Interviewer: The target is a DUF503 domain-containing protein from a Clostridiales bacterium: MRHRSGGLPGREGGGRDRGLHRGGGPGLIVGTCLLRLHLSEARSLKDKRQVVTSLMTRLRTRFGVSVAELDEQETWQLATLGVACVSASETVCRRLLDNLVAWTERAGPFEVLEASIEIR

The starting binder is a nanobody: EVQLVESGGGLVQPGGSLRLSCAASGFTLSDYQMAWFRQAPGKEREGVSGILSRAGLTYYADSVKGRFTISSDNAKNTVYLQMNSLRPEDTAVYYCARGSREYYYSRDPSKFDYWGKGTLVTVSS

The predicted pose of the binder on its target:
């Protein structure tokens, strides 16, 4: 802990850690997105695995995100994916995840039933 | 206070067009999912179209796809539904609704927490 009050001019807000404020130094923002998908053309669990694996690879490649399938539903028509990204900027994370959701809605034979974006 | 006011309903012949408007106040429209639902007499309320303008995401019920277009004007805090090639089965009260959370998209009507009073659309042959 350092004393932050200085009587001297010329000290910019002083690298003081505003431990009680918005945080003077966290360069880490984590954005997450939960996606629920309807796989309109899947006809088997094998089809589901192929579609979901391809989608996760495309999401990682296109957006540079971490992606995992989150549930083990036996229904080949549904899938739940978890997505995470990191950035120094809340706005950048939100824009990336917004773009990711919109792209996913257009990307294949599936529909986005639900999407939830959170910044942590 | 959140308010949604629909307008633009009316009587139209089959094949005609109408444009519905939903003027929103009390929140920033682009932060929330907005949707149109409709309810015909004796039927359950059903989703028609929705938009999350921040993400550029839109959806349409199969029954209206290709005929209806949802859009928004964020400067006017207003959502529109352009309805073309109207059919008698499109007759219903149309409701504008706002999703319950920022950064949240769902097709489930239970995830919408504010509703307008509705505007009646009648398509009469």
């Amino acid at each position: 802990m350092r004393h932050r009050s200085g009587g001297l001019p010329g000290r910019e807000g002083g690298g003081r850690d505003r431990g009680l404020h918005r945080g003077g130094g966290p360069g880490l923002i984590v954005g997450t997105c939960l996606l629920r998908l309807h796989l309109s053309e899947a006809r088997s669990l094998k089809d589901k695995r192929q579609v979901v694996t391809s989608l996760m690879t495309r999401l990682r490649t296109r957006f540079g995100v971490s992606v995992a399938e989150l549930d083990e539903q036996e229904t080949w028509q549904l899938a739940t994916l978890g997505v995470a990204c990191v950035s120094a900027s809340e706005t950048v994370c939100r824009r990336l995840l917004d773009n990711l959701v919109a792209w996913t809605e257009r990307a294949g034979p599936f529909e986005v039933l639900e999407a939830s974006i959170e910044i942590r | 206070e959140v308010q949604l006011v629909e307008s633009g309903g009316g009587l139209v012949q089959p094949g005609g067009s109408l444009r519905l408007s939903c003027a929103a106040s009390g929140f920033t429209l682009s932060d929330y999912q907005m949707a149109w639902f409709r309810q015909a007499p004796g039927k359950e309320r059903e989703g028609v179209s929705g938009i999350l303008s921040r993400a550029g995401l839109t959806y349409y019920a199969d029954s209206v796809k290709g005929r209806f277009t949802i859009s928004s004007d964020n400067a006017k805090n207003t959502v529109y539904l352009q309805m073309n090639s109207l059919r008698p089965e499109d007759t219903a009260v149309y409701y504008c609704a706002r999703g319950s959370r920022e950064y949240y998209y769902s097709r489930d009507p239970s995830k919408f927490d504010y509703w307008g009073k509705g505007t009646l659309v009648t398509v009469s042959s």

How does it sit?

Designer: All structures and outcomes here are computed, and only experiments could confirm them. Numbering is sequential along each chain, not an antibody scheme.

The binder's CDR3 loop runs along a target strand, with Tyr103, Tyr105 and Arg107 making backbone hydrogen bonds to target Ile117, Ala115 and Leu113. Binder Tyr104 hydrogen-bonds to target Glu114, while binder Arg101 and Arg107 form salt bridges with target Glu118 and Glu105. From CDR2, Ala55 rests on the target helix at Asp98, and Leu57 at Val101 and Glu105.

Interviewer: What do the binder mutations Ala55 to His and Tyr103 to Glu do?

Designer: They underperform in silico. No reliable pose emerges, so the new contacts are unknown. Histidine may crowd target Asp98, while glutamate removes a ring that lay against target Arg94 and Ile117.

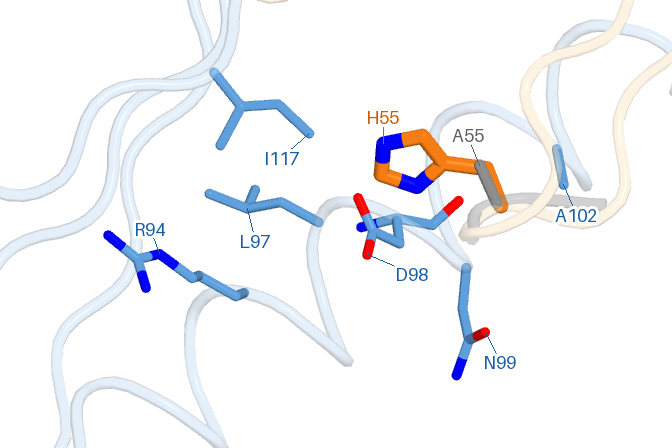
Ala55 to His overlaid on the earlier pose, with the old side chain gray, the new one orange, and target residues including Asp98 blue. In every panel, a dashed line is a polar contact in that particular model; the text goes by what most predictions agree on, which may be fewer bonds.

Interviewer: And Arg54 to Leu with Gly99 to Pro?

Designer: The modelled interface improves, making this the template, the design that subsequent mutations build on. Arg54 only grazed target Asp98, and neither new residue holds a contact. Binder Arg101 gains a hydrogen bond to target Ser116, while binder Leu57 leaves target Val101. Proline might stiffen CDR3, but the contacts give no clear explanation.

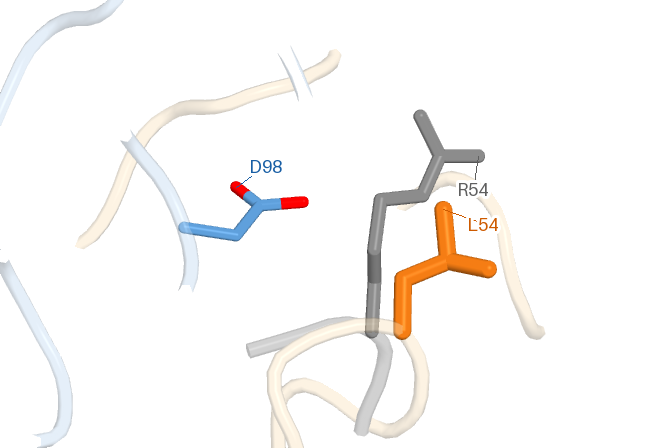
Arg54 to Leu beside target Asp98.

Interviewer: What about Gly56 to Ala and Tyr103 to Met?

Designer: The modelled interface deteriorates sharply, with no dependable pose. In the template, Gly56 brushes target Arg106, and Tyr103 hydrogen-bonds to target Arg94. Methionine lacks tyrosine's hydroxyl, and alanine restricts the backbone; either might matter.

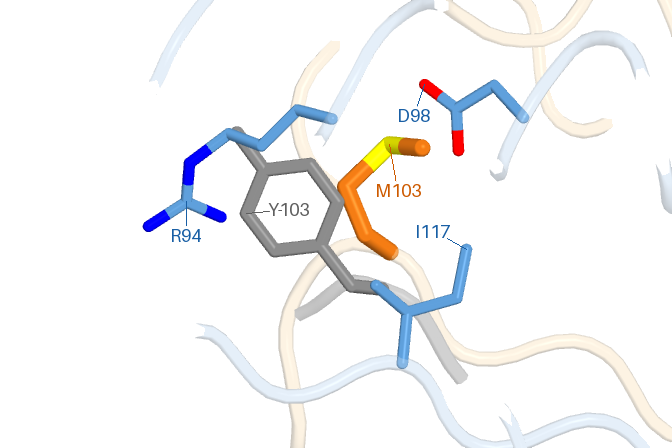
Tyr103 to Met on the earlier pose, with target Arg94, Asp98 and Ile117.

Interviewer: Arg101 to Leu with Tyr103 to Asp?

Designer: This pair underperforms badly in silico and cannot be placed confidently. Leucine's side chain cannot replace arginine's hydrogen bond to target Ser116, and aspartate may be repelled by target Asp98.

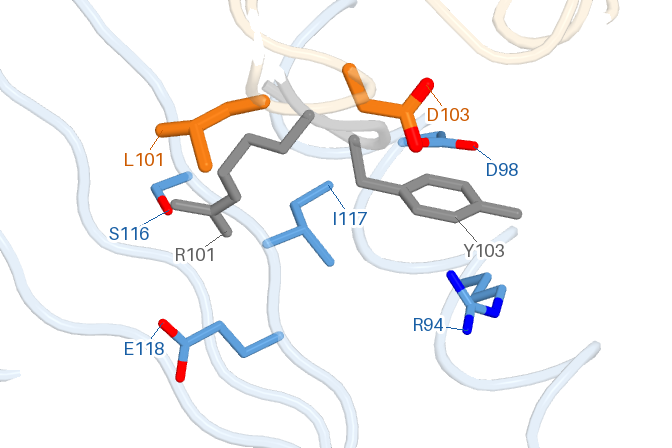
Arg101 to Leu and Tyr103 to Asp on the earlier pose, near target Asp98 and Ser116.

Interviewer: How do Ala55 to Leu and Lys111 to Ser fare?

Designer: They fall far below the template in silico, leaving the pose uncertain. Binder Lys111 only skimmed target Glu114, so I suspect leucine is too bulky where alanine met target Asp98, though this round cannot separate the two.

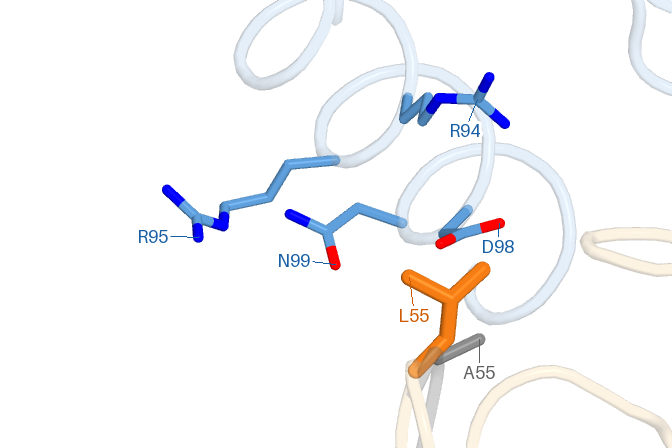
Ala55 to Leu on the earlier pose, near target Asp98 and Asn99.

Interviewer: And Ala55 to Val with Tyr104 to Ile?

Designer: Again the modelled interface deteriorates greatly, without a trustworthy pose. Valine adds branching beside target Asp98. Isoleucine removes the phenol group of Tyr104, which hydrogen-bonded to target Glu114 and lay against it and Ser116.

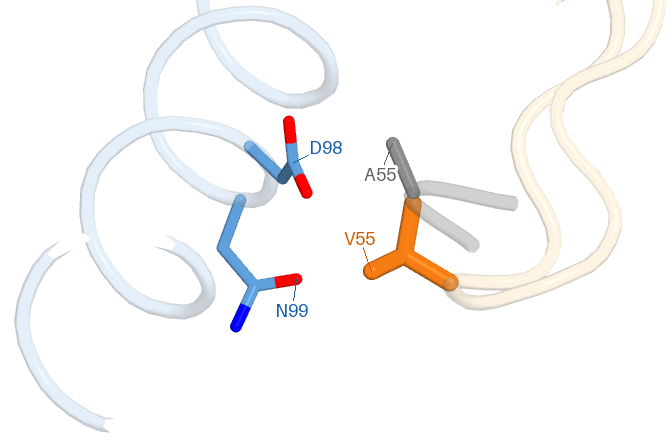
Ala55 to Val with target Asp98 and Asn99.

Interviewer: What happens with Arg101 to Ile and Tyr103 to Asn?

Designer: The variant underperforms heavily in silico, and its placement is unresolved. The shorter side chains plausibly give up Arg101's bond to target Ser116 and Tyr103's packing against target Arg94 and Ile117 without compensation.

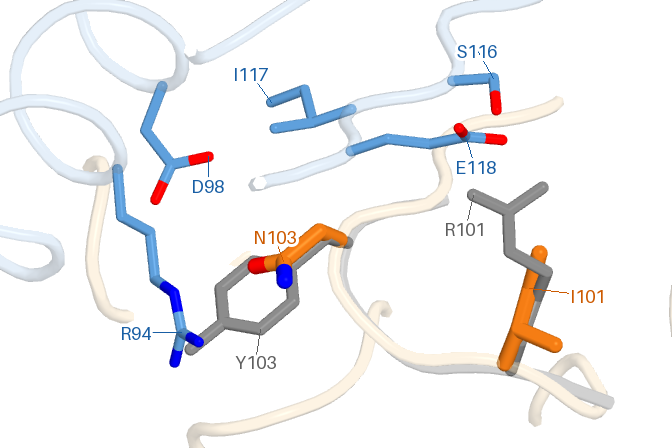
Arg101 to Ile and Tyr103 to Asn, with target Arg94, Ser116 and Ile117.

Interviewer: Tyr103 to Arg with Ser106 to Glu?

Designer: The modelled interface deteriorates severely. With no credible pose, charge repulsion is only an inference: arginine would sit near target Arg94, and glutamate replaces a serine that lightly touched target Leu113 and Glu114.

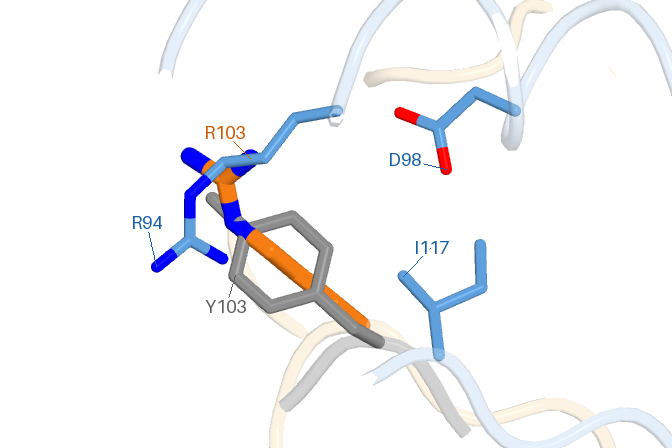
Tyr103 to Arg on the earlier pose, with target Arg94, Asp98 and Ile117.

Interviewer: What of Ala55 to Tyr and Tyr103 to Trp?

Designer: They underperform by a wide margin in silico, and no pose is convincing. Both add bulk, which may not fit where the old residues met target Asp98 and Arg94.

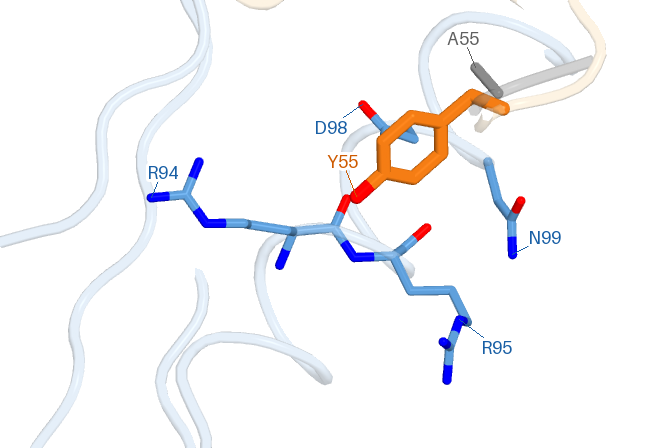
Ala55 to Tyr on the earlier pose, near target Arg94 and Asp98.

Interviewer: And Tyr103 to Gln with Tyr105 to Lys?

Designer: This round brings a large deterioration in the modelled interface, with no settled pose. Both rings go, including that of Tyr105, which covered target Val112 and Ala115. Charged lysine probably suits that nonpolar patch poorly.

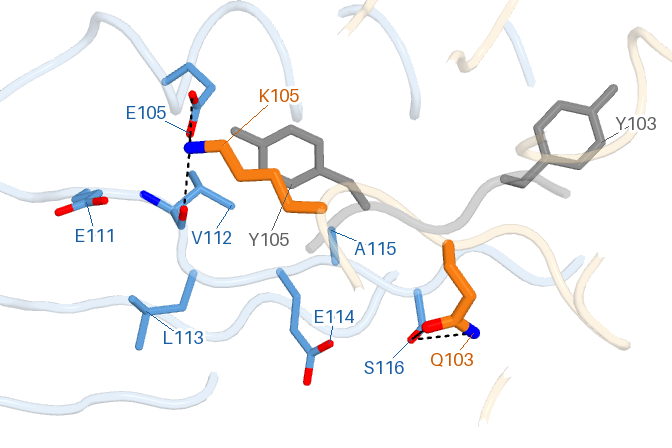
Tyr105 to Lys and Tyr103 to Gln, with target residues including Val112 and Ala115.

Interviewer: Leu54 to Tyr with Lys111 to Tyr?

Designer: The pair strongly underperforms in silico and has no reliable placement. Leu54 held no contact and binder Lys111 scarcely reached target Glu114, so the contacts don't explain it. The template remains the one from round two.

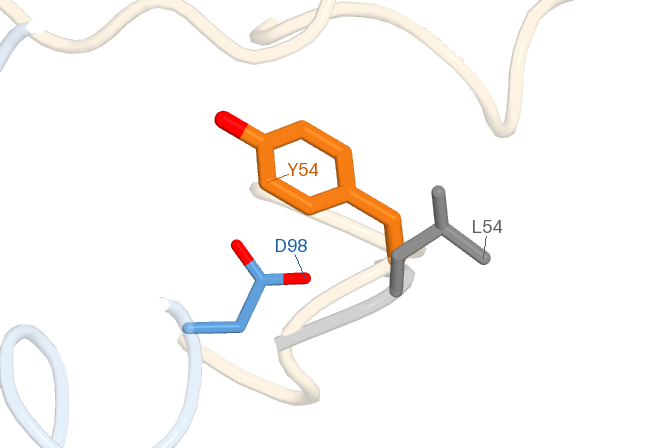
Leu54 to Tyr on the earlier pose, beside target Asp98.

Interviewer: What about Ser100 to Asp and Tyr103 to Thr?

Designer: This far outperforms the template in silico and replaces it. Position 100 has no stable target contact before or after, and Thr103 gives up all of tyrosine's contacts with target Arg94 and Ile117.

The binder shifts, however. Its Tyr104 leaves target Glu114 to hydrogen-bond with Asp98, its Leu57 regains target Val101, and its Tyr59 settles against target Glu105, while its Arg101 loses the bond to target Ser116. The pair may reshape CDR3 to engage the helix better, but neither mutation can take sole credit.

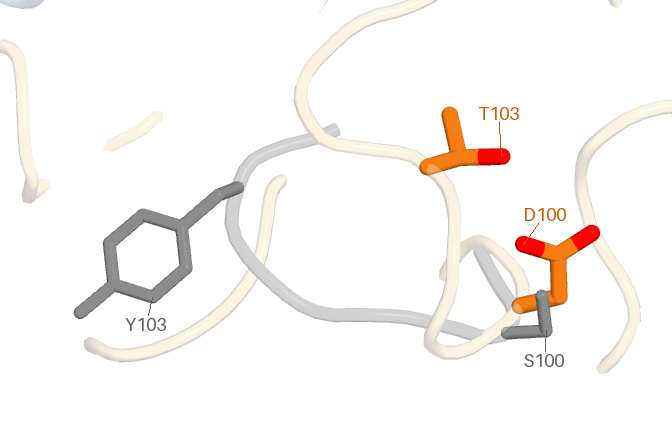
Ser100 to Asp and Tyr103 to Thr, with the old binder laid onto the new pose and no target residue close enough to draw.

Interviewer: And Leu54 to Ile with Arg107 to Lys?

Designer: The modelled interface improves, and both join the template. Position 54 grazes target Asp98 either way. Lysine keeps the salt bridges to target Glu105 and Glu111 and the backbone bond to Leu113, adding a hydrogen bond to the backbone of target Val112. As the pose shifts, binder Tyr105 loses its own bond to that backbone and its packing against target Glu114. Lysine's compact charged tip may fit this acidic spot better.

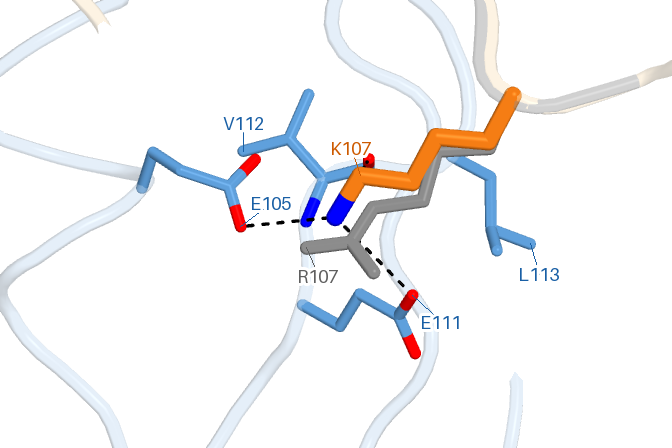
Arg107 to Lys, with the old binder laid onto the new pose, among target Glu105, Glu111, Val112 and Leu113.

Interviewer: How about Gln33 to Ile and Asp100 to Ser?

Designer: They underperform greatly in silico. Neither position holds a target contact before or after, yet the pose moves. Binder Leu57 and Tyr59 come off target Glu105, and binder Tyr104 loses its bond to target Asp98. Asp100, Gln33 in CDR1, or both may support the loops indirectly.

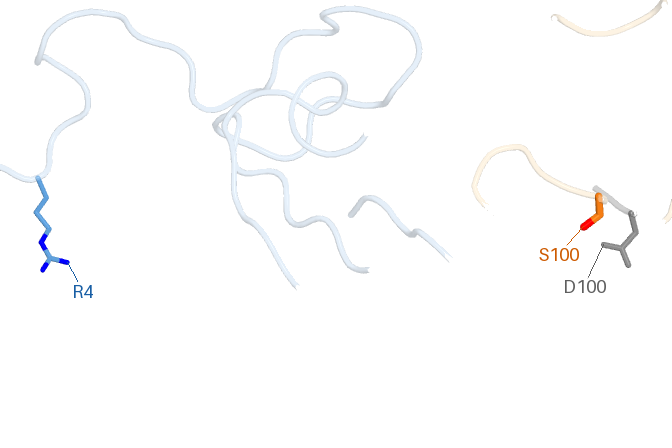
Asp100 to Ser with target Arg4.

Interviewer: Glu102 to Pro with Asp113 to Ala?

Designer: The modelled interface deteriorates steeply. Neither original binder residue holds a contact, and of the replacements only proline brushes the target, at Arg94. In the shifted pose, binder Arg101 regains target Ser116, and binder Thr103 meets target Arg94 and Ile117. But binder Tyr104 loses target Asp98, Val101 and Ala115, suggesting that those contacts matter more than the recovered ones.

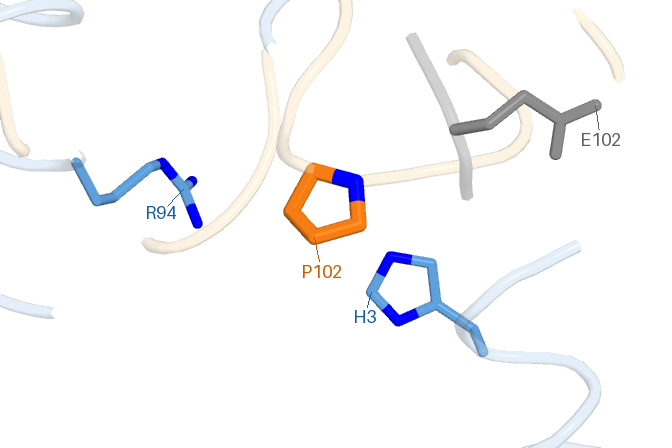
Glu102 to Pro, with the old binder laid onto the new pose, near target His3 and Arg94.

Interviewer: And Ala55 to Leu with Tyr105 to Thr?

Designer: This underperforms severely in silico, with no dependable pose. Leucine may again crowd target Asp98. Threonine is probably too short to match tyrosine in both covering target Val112 and Ala115 and hydrogen-bonding to Glu105.

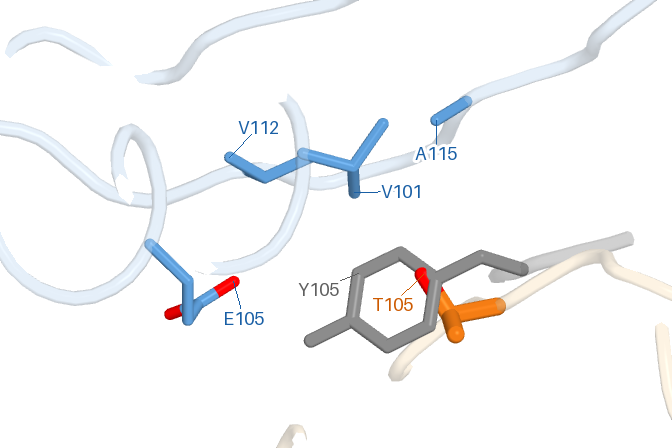
Tyr105 to Thr on the earlier pose, with target Val101, Glu105, Val112 and Ala115.

Interviewer: Which design comes out best?

Designer: The template from round thirteen, which far outperforms the start in silico and has a confidently predicted interface: EVQLVESGGGLVQPGGSLRLSCAASGFTLSDYQMAWFRQAPGKEREGVSGILSIAGLTYYADSVKGRFTISSDNAKNTVYLQMNSLRPEDTAVYYCARPDRETYYSKDPSKFDYWGKGTLVTVSS

It carries Arg54 to Ile, Gly99 to Pro, Ser100 to Asp, Tyr103 to Thr and Arg107 to Lys.

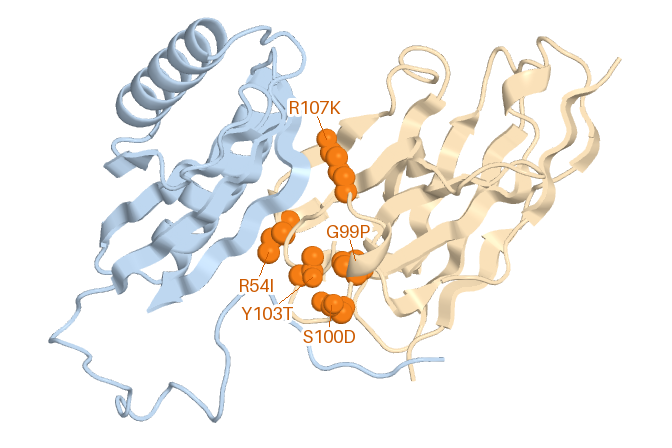
The final complex, with the target pale blue, the binder pale orange and the changed side chains as orange spheres.

Interviewer: What does this target want from a binder?

Designer: The predictions favor a CDR3 that pairs with the target strand while reaching the helix. Tyrosines suit binder positions 104 and 105, combining nonpolar packing with hydrogen bonds to acids. Tyr104 meets target Val101, Ala115, Ser116 and Ile117 and bonds to Asp98; Tyr105 covers target Val112 and Ala115 and bonds to Glu105.

They also favor positive charge at binder 107, facing target Glu105 and Glu111, and at binder 111, facing target Glu114, which binder Ser106 also touches. In CDR2, small Ala55, nonpolar Leu57 and aromatic Tyr59 lie along the helix. Binder Pro99, Asp100 and Thr103 may help through loop shape.

The predictions discourage bulk at binder 55, losing the tyrosine at 104 or 105, and placing like charges together. Position 103 needs no ring, though only threonine, alongside Asp100, improves on it. Since all mutations come in pairs, each single-position preference remains an inference.